The target is a pentatricopeptide repeat-containing protein from lamiids.

Target sequence: MNSWNAHPKCKRLDDANKVFELMEVKDVVSWNALVTGYSQIGRFDETLGLFERMREEEIELNVVTWSVVILGYVQRDLGYEALNIFKEMMLSRAEPNVITLVFVLSGCASIGALRQGKETHCYLFLCL

Starting minibinder sequence: MLALYRTALAYAQRALRNRKRLMENHGPSMSPEDKRRVRRGRRIFKAAERELKRLIREAEARQ

Computed backbone of the complex, before any changes:
Amino acid sequence: MNSWNAHPKCKRLDDANKVFELMEVKDVVSWNALVTGYSQIGRFDETLGLFERMREEEIELNVVTWSVVILGYVQRDLGYEALNIFKEMMLSRAEPNVITLVFVLSGCASIGALRQGKETHCYLFLCL
Amino acid sequence: MLALYRTALAYAQRALRNRKRLMENHGPSMSPEDKRRVRRGRRIFKAAERELKRLIREAEARQ
Repeated sequence: MNSWNAHPKCKRLDDANKVFELMEVKDVVSWNALVTGYSQIGRFDETLGLFERMREEEIELNVVTWSVVILGYVQRDLGYEALNIFKEMMLSRAEPNVITLVFVLSGCASIGALRQGKETHCYLFLCL
Repeated sequence: MLALYRTALAYAQRALRNRKRLMENHGPSMSPEDKRRVRRGRRIFKAAERELKRLIREAEARQ
């Protein structure tokens, strides 16, 4: 790990982001630390923006980063988007954990699978 | 990580409360398949709640 990069323990996330943006080469650890950091302080627009940049630049995402992005969509009542992110996570061979599964199932509830009249693996709205 | 565990726990607990409400309000009118889905979901979120509580205690102990 580059010992300087935007480590989650940097004293301020905004300072870490400024350093990150000035870096000529941004490493995987720095990307994932910033995404996770913004998620932890509730700055989900920044979280999603960084995630999209990571996808465009083909940066490897860790399981925590996938999970916090899924959470971001769930918190915005964008269940279809959360489910799409989960599908991408599975295709990338990242292994879901208990956090991931709770957030994904919460996203299923916001989709309203019962409204579509299908018996899916998603639960009824109130169950999901 | 601790904050994320606590967030996930809150979502699991909300899901469990929602299942309880669903059975109380709509249980008599639910099909057998819908009841099976509610029971399955309850089992999943109870297991998740248990695991998250364990992870939180471990993380707190490391502080």

All structures here are computer models, and all effects on binding are predicted from them, not measured.

The first variant changes the binder's Thr7 to Phe, Asn18 to Leu and Arg37 to Lys, and it greatly underperforms the starting design in silico. Originally, Thr7 in the first helix rests against target Leu71 and Phe103, Arg37 in the second helix lies against target Tyr123, and Asn18 has no regular partner. The variant cannot be placed reliably on the target, so its contacts are unknown. A ring may be too bulky at position 7, but any of the three mutations could be responsible. The starting design remains the current lead.

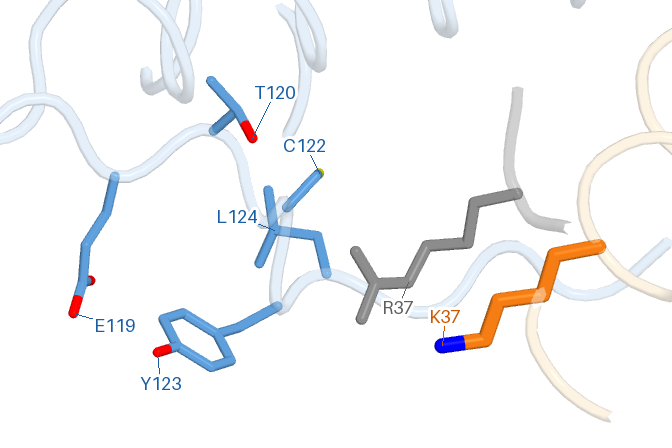
Binder Arg37 to Lys near target Glu119, Tyr123 and Leu124, with the old side chain in gray, the new one in orange and target residues in blue. The close-ups each come from a single predicted structure, whose polar contacts are dashed; only those that persist from model to model count as bonds in the text.

Changing Tyr11 to Asn, Ala15 to Phe and Leu22 to Val is predicted to be severely damaging. Of these first-helix residues, only Tyr11 consistently meets the target, at Leu71, Val74 and Ser106. No dependable arrangement emerges for the variant. Short, polar Asn probably cannot cover the largely hydrophobic patch that the ring spans.

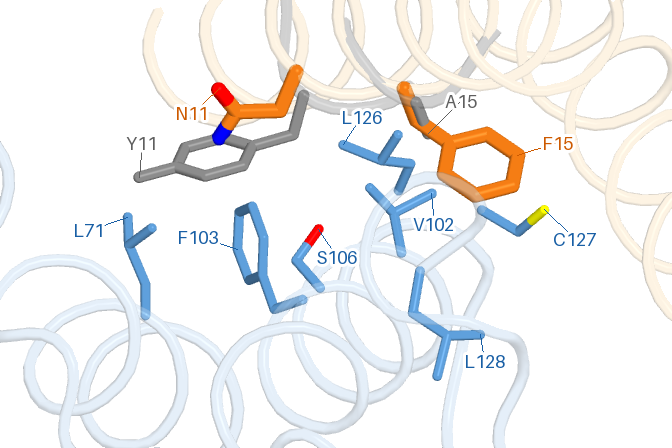
Binder Tyr11 to Asn and Ala15 to Phe, overlaid on the earlier design's pose, with target Leu71, Val102, Phe103 and Ser106.

For Ala15 to Phe with Asn18 to Tyr and Gly41 to Thr, the predicted effect is strongly negative. None of the original residues has a steady target contact and the variant's position is uncertain, so contacts do not explain the result. Phe15 is shared with the previous variant, which casts some suspicion on bulk there.

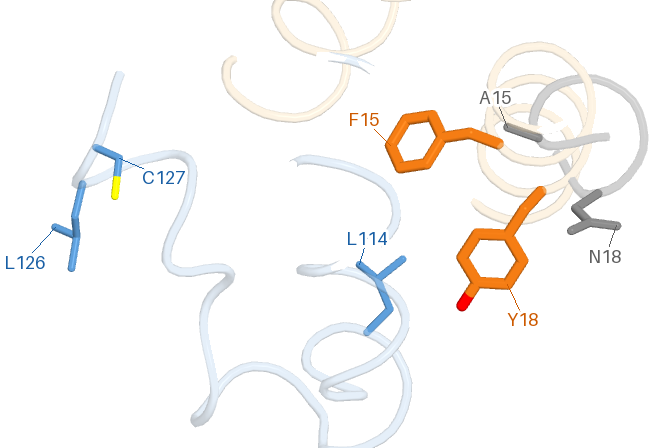
Binder Ala15 to Phe and Asn18 to Tyr, with target Leu114, Leu126 and Cys127.

In the second helix, Val38 to Glu, Leu52 to Tyr and Leu55 to Tyr together underperform by a wide margin in silico. In the current lead, Leu52 sits against target Val98, Leu55 grazes the same residue, and Val38 has no lasting contact. The variant finds no clear placement. Two larger, more polar tyrosines may fit poorly around that small hydrophobic side chain.

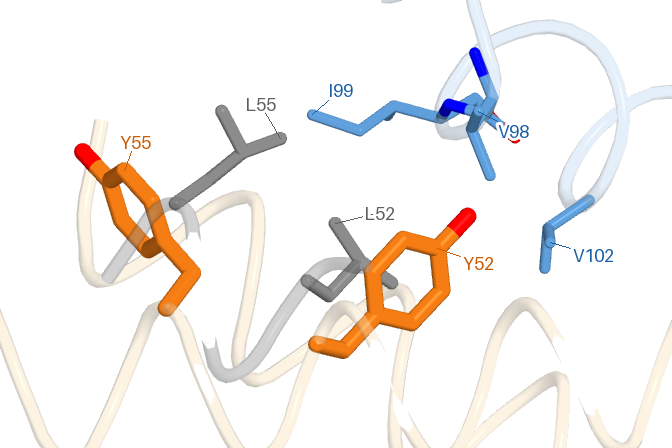
Binder Leu52 to Tyr and Leu55 to Tyr, with target Val98, Ile99 and Val102.

The combination of Tyr5 to Trp, Ala8 to Tyr and Phe45 to Ile is predicted to be highly damaging. All three original residues meet hydrophobic parts of the target: Tyr5 touches Ile99, Ala8 touches Ile99 and Phe103, and Phe45 touches Val102 and Leu105. The new complex is too uncertain to read. When an alanine's methyl group reaches the target, the backbone is already close, so Tyr8 may have no room.

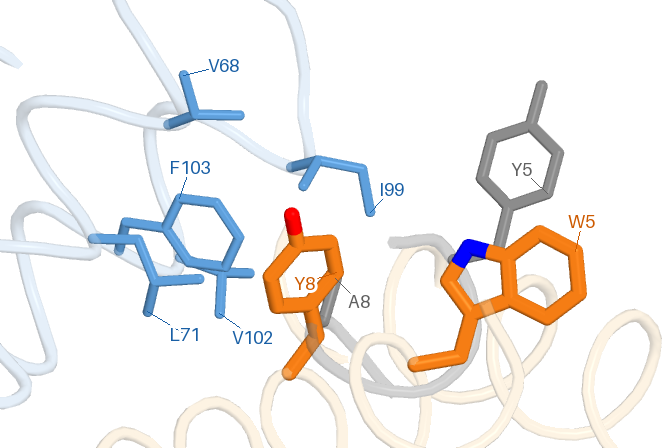
Binder Ala8 to Tyr and Tyr5 to Trp, with target Ile99, Val102 and Phe103.

A variant with Asn18 to Asp, Asp34 to Glu and Arg37 to Glu outperforms the current lead in silico. Positions 18 and 34 have no consistent target partner before or after. At position 37, the arginine's contact with target Tyr123 gives way to a glancing one between glutamate and target Gly117. This does not explain the gain, though reducing the positive charge of an arginine-rich binder may help. All three mutations are carried forward into the current lead.

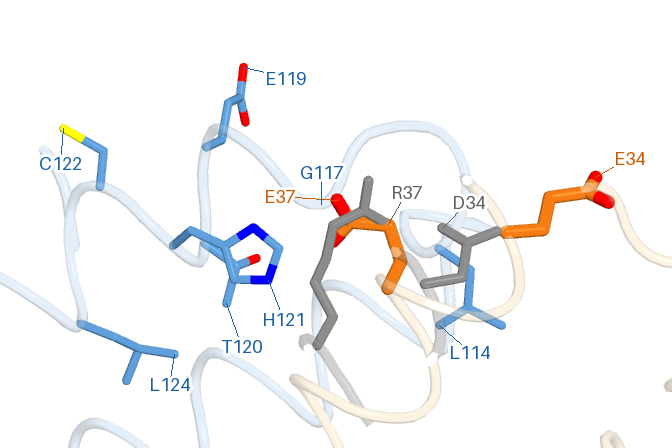
Binder Arg37 to Glu and Asp34 to Glu, with target Gly117, Thr120 and His121.

Mutating Ala3 to Arg, Leu4 to Arg and Phe45 to Tyr has a large negative predicted effect. Ala3 makes no regular contact, but Leu4 nestles among target Val68, Ile99 and Phe103. The variant yields no trustworthy interface. Burying a charge in that nonpolar patch would be costly, and the added hydroxyl at position 45 may also suit its hydrophobic surroundings poorly.

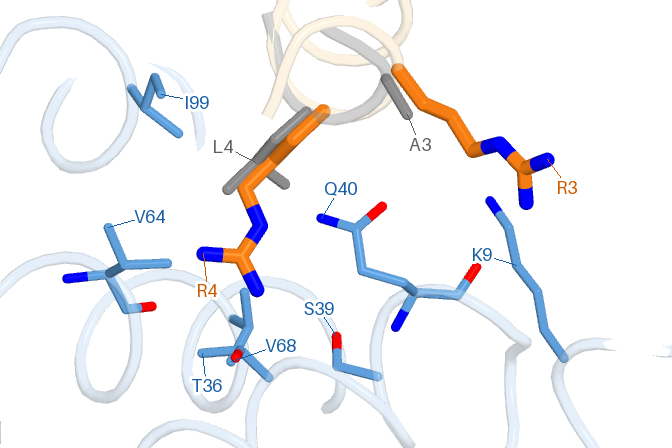
Binder Leu4 to Arg and Ala3 to Arg, overlaid on the earlier design's pose, with target Gln40, Val64, Val68 and Ile99.

The set of Ala15 to Gly, Gly41 to Phe and Ile44 to Ala is predicted to be advantageous. Where Gly41 has no stable contact, Phe41 lays its ring against target Leu105, Cys108, Ala109 and His121. Ala44 settles onto target Leu105, which the larger Ile44 only brushes. Position 15 still has no steady partner, and binder Tyr11 loses its contact with target Val74. Burial of the new ring is the likeliest source of the gain, perhaps with Ala44 making room one helical turn away, but neither mutation is tested alone. With all three, this variant becomes the current lead.

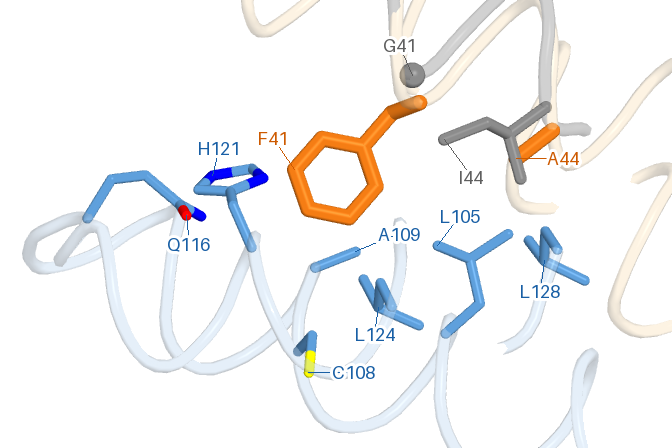
Binder Gly41 to Phe and Ile44 to Ala, with target Leu105, Cys108, Ala109 and His121.

With Leu4 to Thr, Tyr5 to Trp and Ala8 to Met, the binder underperforms heavily in silico. In the current lead, Leu4 meets target Val68 and Phe103, Tyr5 meets target Ile99, and Ala8 fits against target Ile99, Val102 and Phe103. How the variant would sit is unresolved. Threonine offers less hydrophobic surface than leucine, while methionine, although flexible and nonpolar, may overfill the space at position 8.

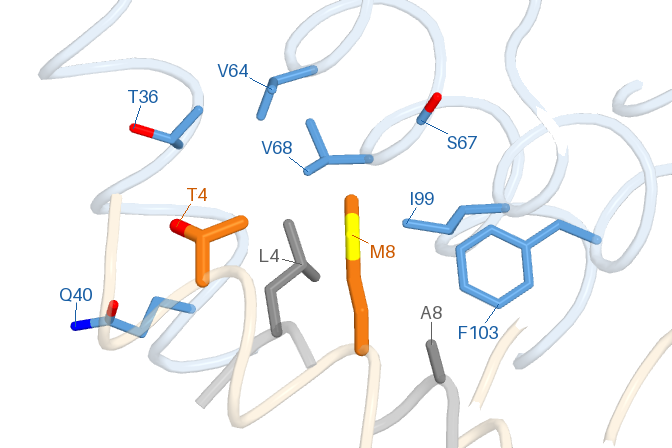
Binder Ala8 to Met and Leu4 to Thr, with target Val64, Val68, Ile99 and Phe103.

The predicted effect of Met1 to Ile, Ala8 to Glu and Arg43 to Asn is sharply negative. Met1 only skims target Val64 and Ile99, and Arg43 has no persistent contact. Although the variant gives no reliable structure of the complex, Glu8 is the natural suspect, since it brings both size and charge to target Ile99, Val102 and Phe103.

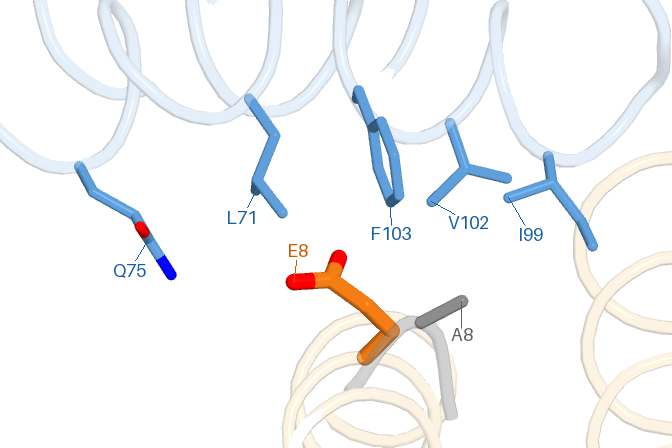
Binder Ala8 to Glu, with target Ile99, Val102 and Phe103.

Next come Phe41 to His, Glu51 to Arg and Leu52 to Arg, which are predicted to be very damaging. Before mutation, Phe41 covers the target patch around Leu105 and Ala109, while Glu51 and Leu52 both lean on target Val98. Afterward, the binder has no well-defined position. Histidine keeps a ring but is smaller and more polar, and two arginines seem poor partners for a valine.

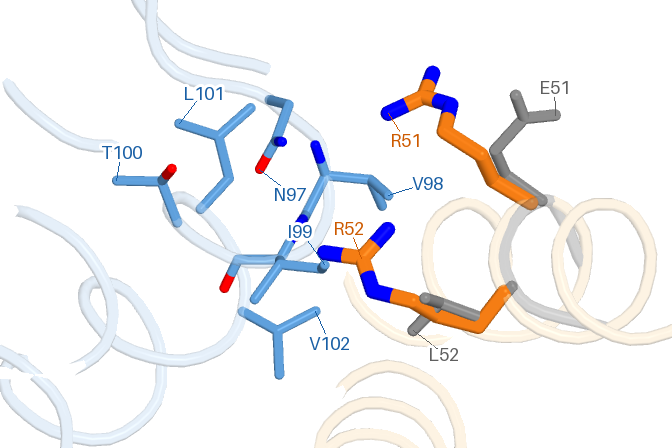
Binder Leu52 to Arg and Glu51 to Arg, overlaid on the earlier design's pose, with target Asn97, Val98 and Ile99.

A variant carrying Leu4 to Val, Arg40 to Tyr and Ala44 to Asp underperforms in silico. Position 4 trades target Val68 and Phe103 for Gln40 and Ile99, and position 40 trades target Phe125 for Lys118. Asp44 keeps target Leu105, adds Leu124 and His121, and forms a hydrogen bond to that histidine. Elsewhere, binder Tyr11 gains a hydrogen bond to target Gln75, while binder Ala8 loses target Val102. The new polar contacts may not repay the lost hydrophobic packing and the cost of stripping water from aspartate. The current lead is unchanged.

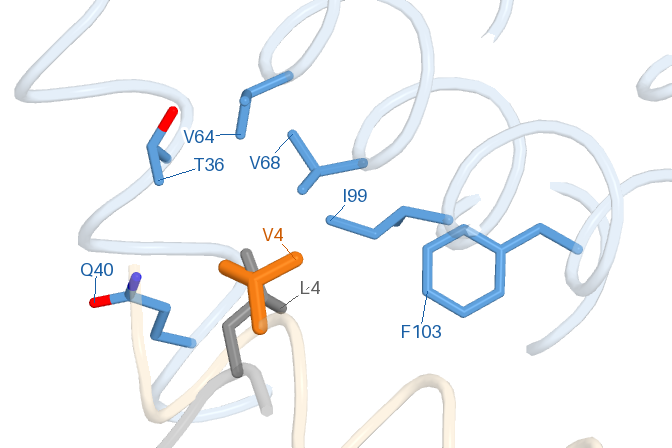
Binder Leu4 to Val, with target Gln40, Val68, Ile99 and Phe103.

Changing Arg19 to Glu, Glu37 to Gln and Leu52 to Phe has a strongly negative predicted effect. In the current lead, Arg19 just reaches target Ala109, Glu37 now forms a hydrogen bond to target His121, and Leu52 rests on target Val98. The variant's contacts cannot be assigned. Glutamine can still form hydrogen bonds, so the charge at position 37 may matter, or a flat ring may not fit where Leu52 does.

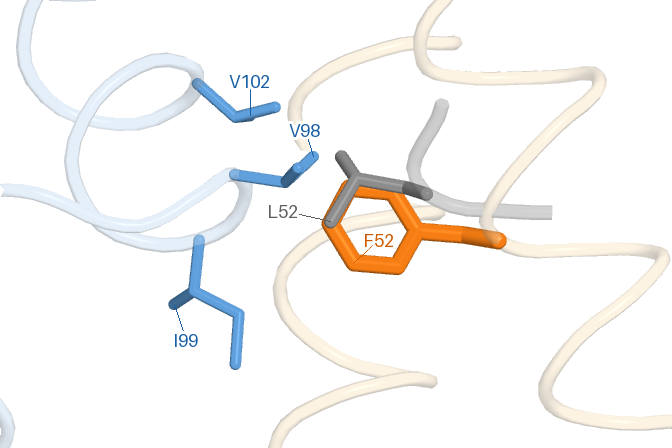
Binder Leu52 to Phe, with target Val98, Ile99 and Val102.

Together, Ala8 to Ile, Arg43 to Gln and Leu52 to Ala are predicted to be severely damaging. Arg43 has no steady partner, but Ala8 and Leu52 meet adjoining parts of the target surface formed by Val98, Ile99, Val102 and Phe103. No convincing complex emerges for the variant. Branched isoleucine may crowd the first site, while alanine may be too short to fill the second.

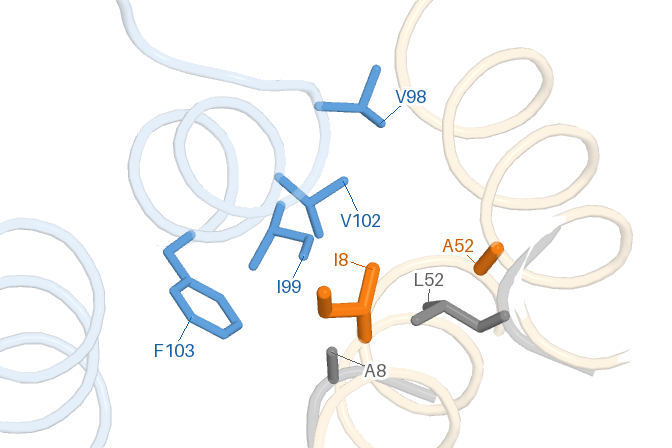
Binder Ala8 to Ile and Leu52 to Ala, with target Val98, Ile99, Val102 and Phe103.

The variant with Ala12 to Met, Glu37 to Arg and Phe41 to Trp greatly underperforms in silico. It alters the binder's contact with target Val102 at position 12, its hydrogen bond to target His121 at position 37, and its ring against target Leu105, Cys108, Ala109 and His121 at position 41. Its placement is uncertain. Arginine cannot accept a hydrogen bond as glutamate does, and both methionine and tryptophan may be too large.

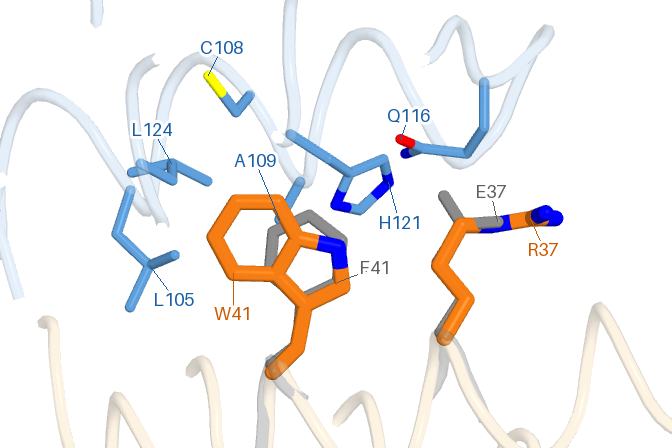
Binder Phe41 to Trp and Glu37 to Arg, overlaid on the earlier design's pose, with target Leu105, Cys108, Ala109 and His121.

For Phe41 to Arg, Phe45 to Ile and Ala48 to Met, the predicted effect is large and negative. Both phenylalanines press against target Leu105 in the current lead, and Ala48 lightly contacts target Val98 and Val102. The variant has no reliable docking arrangement. Losing both rings and adding a charge probably disrupts the packing around target Leu105, and Met48 may add crowding.

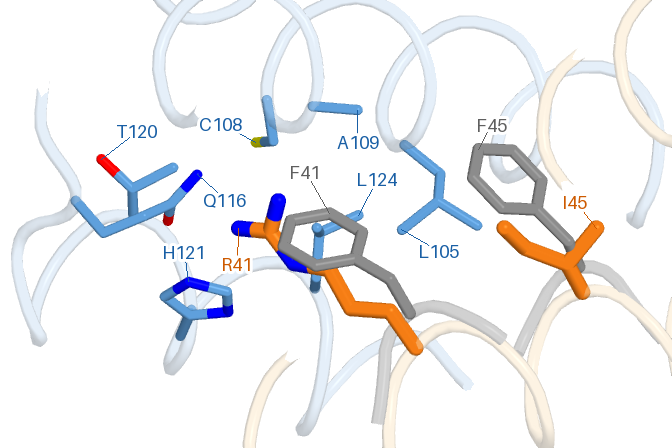
Binder Phe41 to Arg and Phe45 to Ile, overlaid on the earlier design's pose, with target Leu105, Cys108, Ala109 and His121.

The best design overall combines Ala15 to Gly, Asn18 to Asp, Asp34 to Glu, Arg37 to Glu, Gly41 to Phe and Ile44 to Ala. It far outperforms the starting design in silico, and its interface is modelled with confidence.

Final sequence: MLALYRTALAYAQRGLRDRKRLMENHGPSMSPEEKREVRRFRRAFKAAERELKRLIREAEARQ

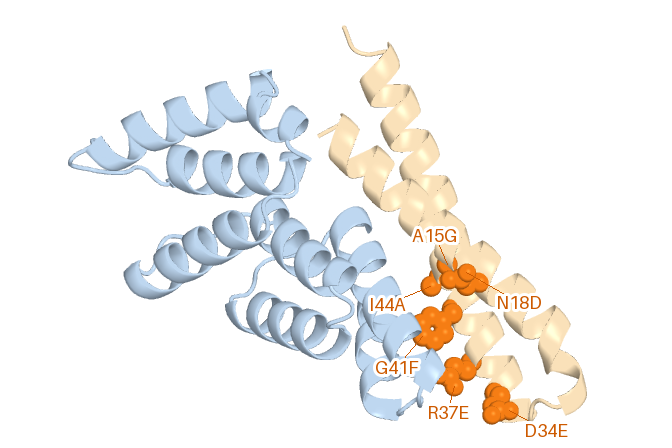
The whole final complex, with the target in pale blue, the binder in pale orange and side chains that differ from the start as orange spheres.

The predictions favor a mostly hydrophobic face across both binder helices, with side chains closely matched in size to the target. Because mutations are always tested in groups, each preference is an inference. On the first helix, they favor Leu4 against target Val68 and Phe103, Tyr5 against target Ile99, a compact Thr7 against target Phe103, and Tyr11 against target Leu71. Alanine suits positions 8 and 12, close to target Val102. Every variant that enlarges Ala8, whether with an aromatic, aliphatic or charged side chain, is predicted to be severely damaging.

On the second helix, the predictions favor Phe41 against target Leu105, Cys108, Ala109 and His121, with a small Ala44 and an aromatic Phe45 also meeting target Leu105. On one side, an acidic Glu37 hydrogen-bonds to target His121 and Arg40 rests on target Phe125. On the other, Glu51 and a medium-sized, nonpolar Leu52 cover target Val98. The predictions argue against extra bulk at binder positions 8 and 12, positive charge at 37, a polar or larger replacement for Phe41, and changes in size or charge at Leu4, Phe45 or Leu52. They also favor keeping hydrophobic packing over trading it for extra hydrogen bonds.